# Side-chain requirements of a minibinder for Plasmodium Fam-a protein

This site on the Plasmodium Fam-a protein presents two kinds of chemistry side by side. Loops expose methionine, leucine and aromatic side chains, while a neighboring helix mixes isoleucines with lysines. A binder has to cover the nonpolar surface while accommodating positive charge and exposed backbone groups.

Target sequence: MNKRYIKIALALLSVAGYMQNVAFARDSPSSPNSPNKQLPIDPEEAKQASAIMSEALAIAQKHAEHTDDYEEYSKEDDGTILYFKKVNNVEIGKIELTIPNPNNYNDVVNMLWDPNGAKNFDDKFIKGSIPRVYNPNLVIIQQRYKSLMMSWQRYYHALANKVELSKDQTALILVSSNMNDHDGGNNKKYVNPIVESANSFKPDIDSEEDIRNGDLYKMYVHLVAVFIKKEADCVKVTYISSVSNIKILIEPNAPSFVPSKIVKKILVKKILNITKLKDIFKN

Starting design, a helical minibinder of 86 residues: MKYAKEYKNFIDFLIEQDKEVLDPEDIKELLESFIKYMQENKGMSKEEAIENLIETLKENYYDRYKEYISEDQLDFYLDILEKIKK

Structure prediction before any mutation:
């Protein structure tokens, strides 16, 4: 095990504000004592979001189930294997890991779904928030990060979907689109290179003043997917990631100048942070 | 300096990744790739891009980069840039 690469950089989000509300309303679809504080939902926007995430899930399942054209990049001493594949000129990293004790299943799902769960893994993580809720398992999320050298915060918006595939398997999916977030520093169109239907999804996001002033650097999640499966003796986690945070320069859709080999090394470091789950959930 | 912010942002990125993942050959490739990007997308000559990188490194070393890289590491970047110029 190369301990030099173990840093917490988990990009997955949960819905901490929404999960708190769901926990209070969990067993009652119509609680007369619940606060009437639901946000307005455009039914057509919610339907479009759901359709996008269905496409994203299907794409992610093919990546999780198939290893053809994946390049094995490394095999760790504990049997963890890191794979890479290139799709439409972007890198996709895949890692499979095993967490002992199947009773950890719900805690793993809950930590990875928590919008602030990354503070346990990523020392650059600042905070997560949920600017829009379509339902308990489908939201728009914002996450913010700091940089070591640069004075600016980085952020992204993404659709986030939690899907119960069976009683023993959950998928967590993130996908960015060209959302209308009123960023004062970014007027270039984002094109998702992996999830085509995301490219017509343009919800209006009432962004904070610092985003509107262009004070932040905008990133994009092309696709992040986590498959969490409870098995007889363990919890299996398959993590798939393609993000744009390598494009830290002038324009969000500018051609990448970073060589593919270097992109892989940076992604390897970020992906290997997920192996921290084995330490967090040890018996 | 034209595009001064871009050169500073790139050098911050270079130093951050050097501390975390990059080896010396990666550093050379990344410098070469950035120079090519400035030529192709910003109209800079090769010589102008290299000189701007050198100037940015030297002018900001004691105020900003000294806390992150040694003088030996600074000299390493400068040596690579001089070799790319030739």

All structures and binding effects described here are calculated, and none is measured. Each trial introduces mutations into the reference, the best design up to that point. Mutations always refer to the binder.

## Contacts with the target loops

Trial 1 combines K5Y, E16W, L30N and S33W, and predicted binding is much weaker. In the reference, binder Lys5 lies against target Trp152 and Glu16 against target Leu148, while binder Leu30 and Ser33 both meet target Phe257. The variant cannot be placed reliably on the target. Crowding by the new rings or loss of the nonpolar leucine could be responsible.

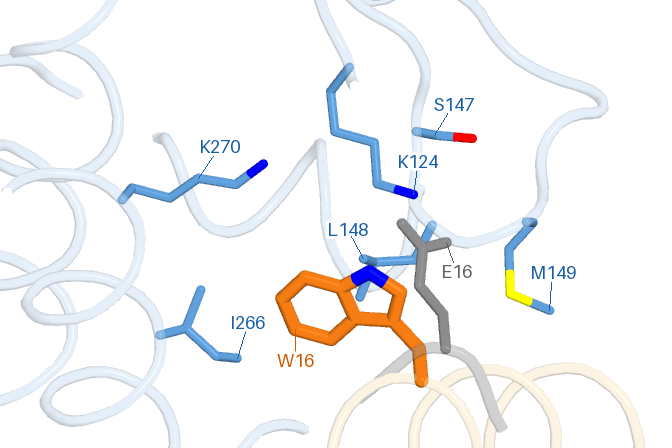
E16W near target Lys124, Leu148 and Met149, with the old side chain in gray, the new one in orange and target residues in blue. Dashes in these pictures mark polar contacts in a single prediction; the text counts only contacts that most of the models share.

Trial 2, with D12W, E16G, E25D and Y68S, is expected to reduce affinity. Binder positions 12, 16 and 68 all lose their hold on the target loop from Leu148 to Met150, and position 25 has no stable contact before or after. The binder shifts, and new hydrogen bonds from its Asn9 apparently do not make up for the uncovered loop.

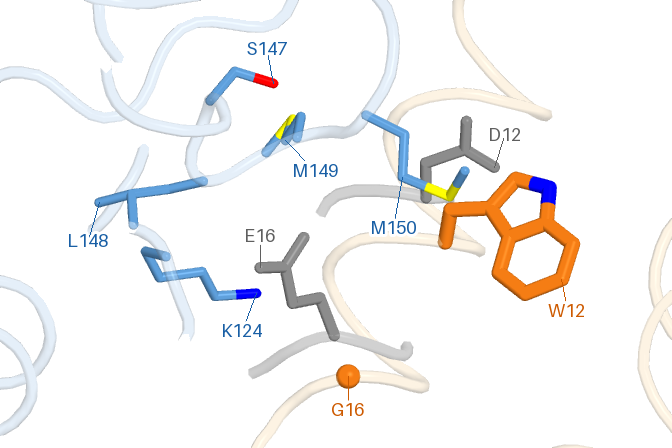
E16G and D12W beside target Ser147, Leu148, Met149 and Met150.

## Around the lysine-bearing target helix

Trial 3 introduces D26E, and predicted binding is essentially unchanged. Binder Asp26, in helix 2, forms salt bridges with target Lys261 and Lys265. The longer glutamate keeps the Lys265 bridge and the packing against target Ile262, suggesting that its link to Lys261 is dispensable. The reference stays.

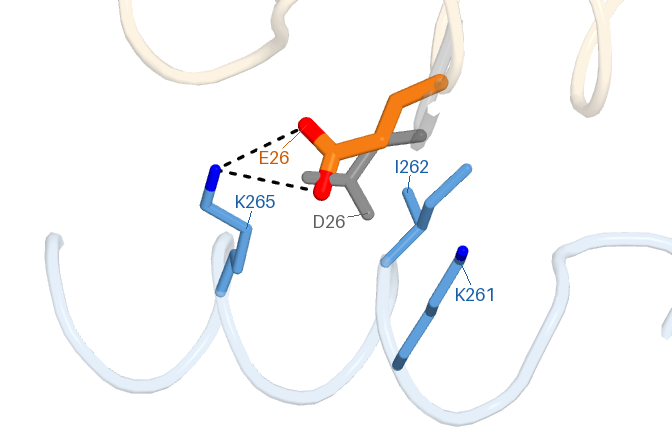
D26E with target Lys261, Ile262 and Lys265.

In trial 4, V21Y is predicted to be harmless but offers no advantage. Binder Val21, at the end of helix 1, touches target Lys265, Ile266 and Lys269, and tyrosine retains the last two. Elsewhere, binder Tyr37 gains a hydrogen bond to target Glu251 while some nonpolar contacts lapse, changes that may cancel. Valine is retained.

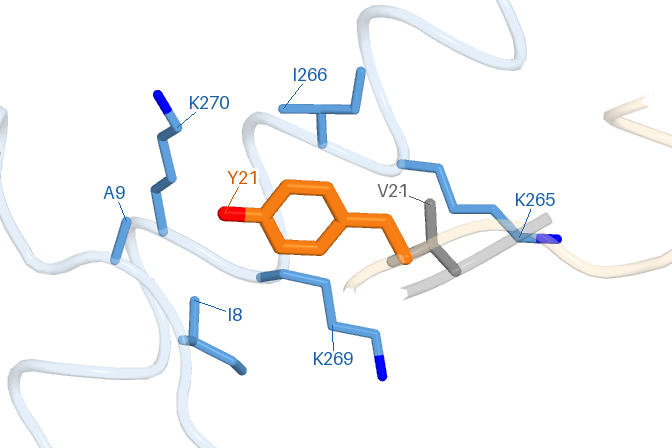
V21Y near target Lys265, Ile266 and Lys269.

The set in trial 5, D12R, E25Y, D26T and S33Y, is strongly disfavored by the calculation. No dependable binding arrangement emerges. Threonine cannot replace the salt bridges of binder Asp26, arginine adds positive charge beside target Met149, and tyrosine needs far more room than serine next to target Phe257. Their separate effects are unknown.

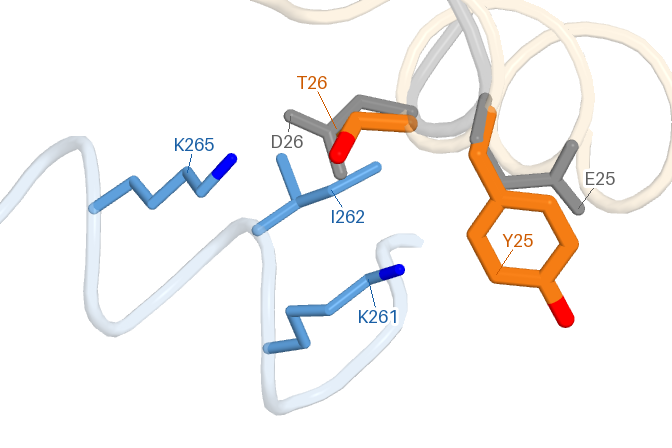
D26T and E25Y near target Lys261, Ile262 and Lys265, with the variant overlaid on the earlier design's pose.

Trial 6 makes K5M, Q17M, E20Y and D26I, and predicted binding is greatly reduced. Binder Gln17 normally rests on target Ile266, and Glu20 lies at the fringe of target Lys124 and Lys269. The variant's placement is too uncertain to assign contacts. Removing the acids at positions 20 and 26 plausibly worsens the match to this basic surface.

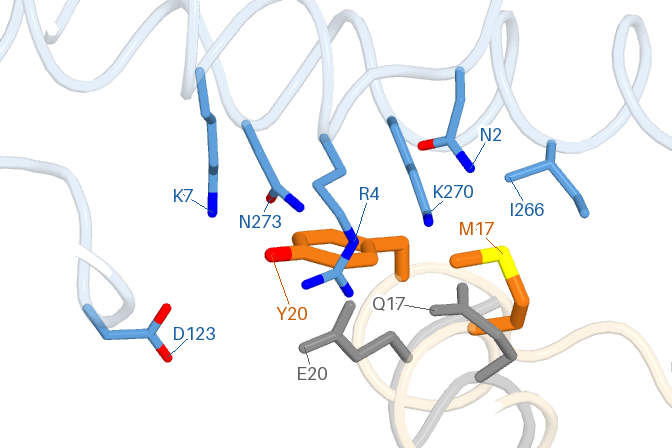
E20Y and Q17M, shown with target Lys7, Ile266 and Lys270.

With E29I in trial 7, predicted binding stays about level. Position 29 of binder helix 2 trades a salt bridge with target Lys261 for nonpolar contact with target Pro259. As in trial 3, one bridge to Lys261 appears expendable. The mutation is not adopted.

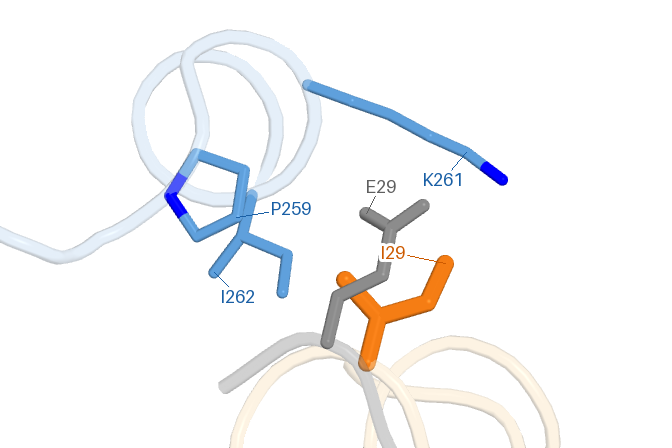
E29I beside target Pro259, Lys261 and Ile262.

## The nonpolar center and its margins

Trial 8 brings together K5P, D12M, F13I and L30M, and predicted binding is weaker. Binder Phe13 spans target Val258 and Ile266, whereas isoleucine contacts target Leu249 and Ile250 in a shifted complex. In the binder, Pro5 loses target Trp152, Met30 leaves target Phe257, and Met12 stays on the target methionines. The shift suggests that shape matters here as well as hydrophobicity, although proline could also disturb helix 1.

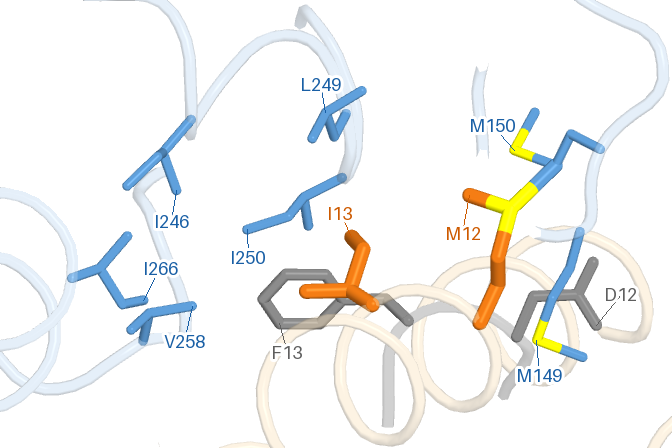
F13I and D12M among target Met149, Met150, Leu249, Ile250, Val258 and Ile266.

L22I, in trial 9, leaves predicted binding much the same. In the loop after binder helix 1, either isomer packs against target Ile262, so this contact seems tolerant of altered branching. Leucine stays.

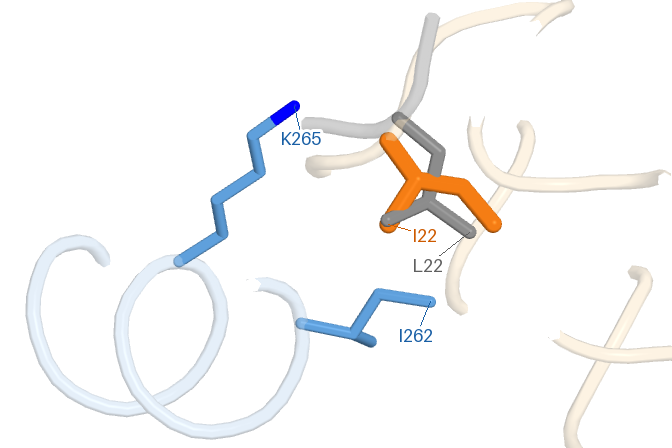
L22I with target Ile262 and Lys265.

Trial 10 tests Y37E, which the calculation treats as neutral. In this reference, Tyr37 of binder helix 2 contacts only target Phe257. Glutamate preserves that contact, perhaps through its methylene groups, and is not carried forward.

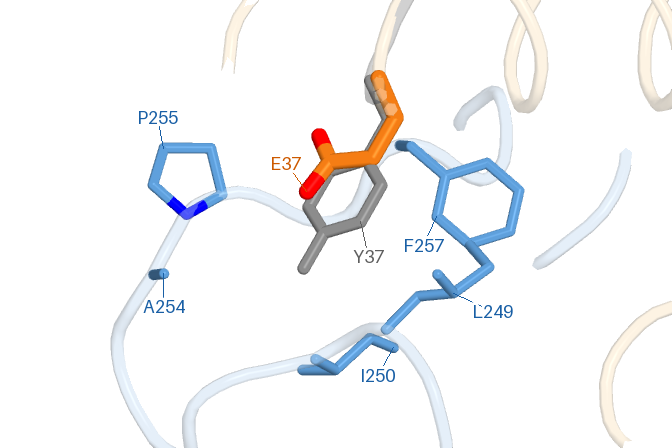
Y37E near target Ile250, Ala254, Pro255 and Phe257.

## The polar positions of binder helix 1

Trial 11 makes the single mutation E16D, and predicted binding is stronger. Binder Glu16 only packs against target Leu148, whereas aspartate also hydrogen-bonds to that residue's backbone. Being one methylene shorter probably puts the carboxylate at a better distance from the loop. Binder Tyr37 also gains a hydrogen bond to target Glu251. This variant becomes the reference.

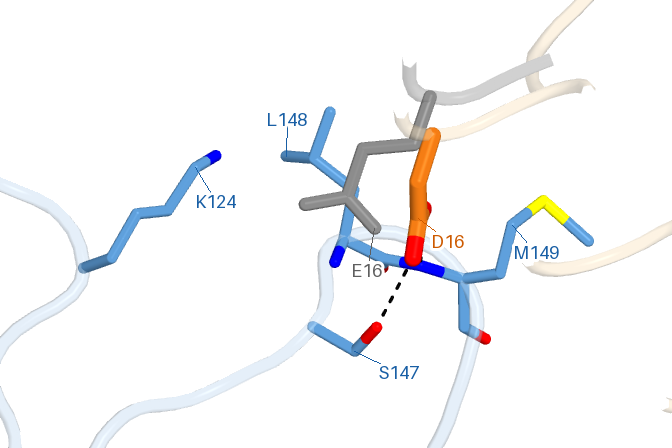
E16D beside target Lys124, Ser147, Leu148 and Met149.

Trial 12 adds Q17E, E20D, N41Y and T56V, which together are expected to enhance affinity. Binder Glu17 keeps the contact with target Ile266 and adds negative charge near the lysines. Position 20, which bridges target Lys124 and Lys269 in the current reference, keeps only Lys269. Binder Tyr41 covers target Ala254 and Pro255, where asparagine merely grazes the proline, and position 56 remains without stable target contact.

Binder Asp12 now hydrogen-bonds to target Ser147 and the backbone of Leu148 and Met149, while binder Asp16 gives up its backbone bond. Both the wider packing and the rearranged bonds could contribute, and no mutation can be credited alone. All four enter the reference.

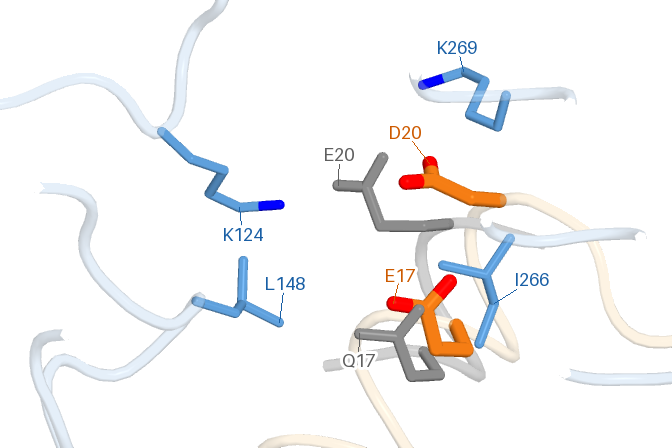
E20D and Q17E with target Lys124, Leu148, Ile266 and Lys269.

## Binder helix 2 and the flanking contacts

Trial 13 applies D23E, D26K, S33P and F34I, a combination predicted to be very harmful. In the reference, binder Asp23 and Asp26 pair with target Lys265, and binder Phe34 covers target Ile250 and Phe257. The variant yields no trustworthy complex. Lysine at 26 would face like charges, and proline at 33 may distort the helix that carries the aromatic contacts.

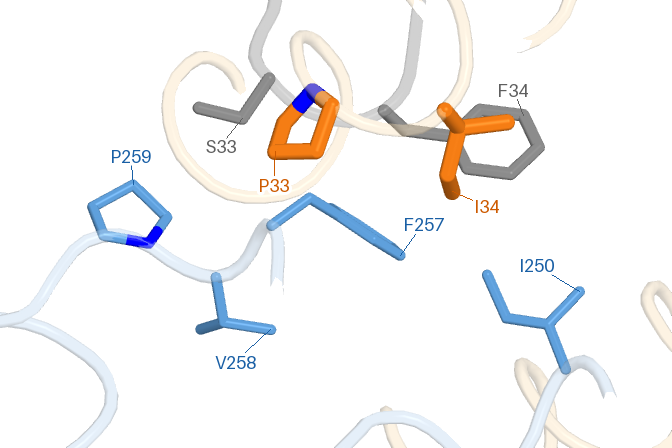
F34I and S33P near target Ile250, Phe257, Val258 and Pro259, with the variant overlaid on the earlier design's pose.

After E6L, K19V, V21E and L22V in trial 14, predicted binding is reduced. Leucine at binder position 6 removes a like-charge encounter with target Glu251 and keeps contact with Ile250, while position 19 remains peripheral. However, binder Glu21 only brushes target Lys269, and Val22 meets target Lys265 instead of Ile262. Binder Asp12 also loses bonds to the target loop as Asp16 gains some. The losses seem to outweigh any electrostatic relief, and the reference stands.

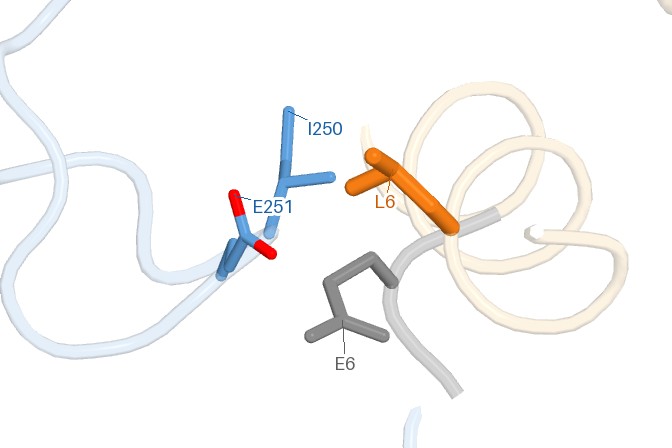
E6L beside target Ile250 and Glu251.

Y37V, in trial 15, is disfavored by the calculation. Binder Tyr37 now contacts target Ile250, Ala254, Pro255 and Phe257 and hydrogen-bonds to Glu251. Valine reaches only Ile250 and Phe257, and its poor helix propensity may add to the cost. The contrast with Y37E could reflect glutamate's greater length or the smaller role of Tyr37 in that earlier reference.

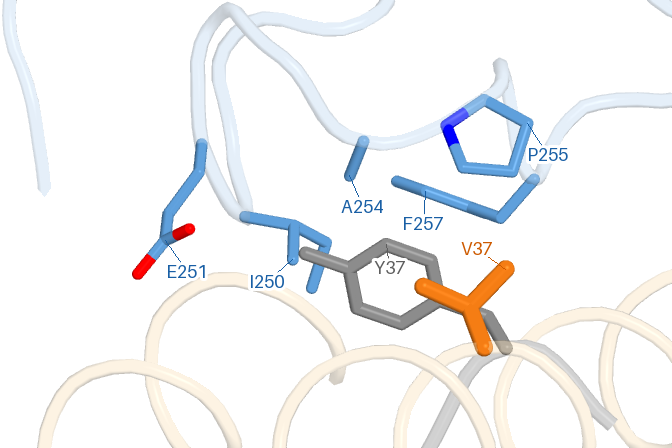
Y37V with target Ile250, Glu251, Ala254, Pro255 and Phe257.

Trial 16 substitutes I15M, with no appreciable change in predicted binding. Either side chain in binder helix 1 packs against target Met149, so both nonpolar shapes appear adequate. Isoleucine is kept.

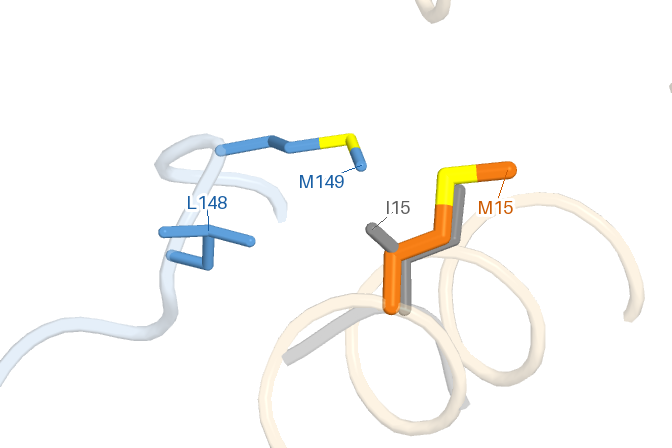
I15M next to target Leu148 and Met149.

## What the target favors

The best design is the trial 12 variant, carrying E16D, Q17E, E20D, N41Y and T56V. Its modelled interface is confident, and its predicted binding is much stronger than that of the starting design.

Final sequence: MKYAKEYKNFIDFLIDEDKDVLDPEDIKELLESFIKYMQEYKGMSKEEAIENLIEVLKENYYDRYKEYISEDQLDFYLDILEKIKK

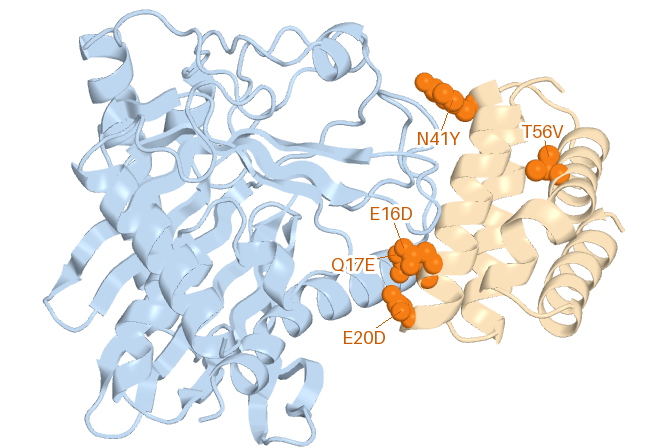
The final complex, with the target in pale blue, the binder in pale orange and side chains that differ from the start as orange spheres.

At the target loop from Ser147 to Ser151, the predictions favor short acids backed by nonpolar packing. In the final model, binder Asp12 hydrogen-bonds to the serines and backbone, while Asp16 packs on target Leu148 and pairs with Lys124. Binder Ile15, Arg64, Tyr65 and Tyr68 surround target Met149. Aspartate at 16 is the only gain traced to a single mutation.

On the nonpolar surface, the predictions favor retaining the binder's aromatic cover: Phe13 over target Val258 and Ile266, Phe10 and Phe34 against target Phe257, and Tyr37 and Tyr41 over target Ala254 and Pro255. Binder Asn9 adds hydrogen bonds to the backbone of target Leu249 and Ile250. Along the target helix, the favored design places Asp20, Asp23 and Asp26 opposite the lysines, with Val21 and Leu22 providing nonpolar contact. Binder positions 15, 21, 22, 26 and 29 each tolerate the one substitution tested alone.

The calculations argue against valine at binder position 37. They also caution against removing the acid at 26, putting a large ring or proline at 33, introducing proline into helix 1, or stripping side chains from the Leu148 and Met149 patch of the target, although these warnings rest on combined mutations.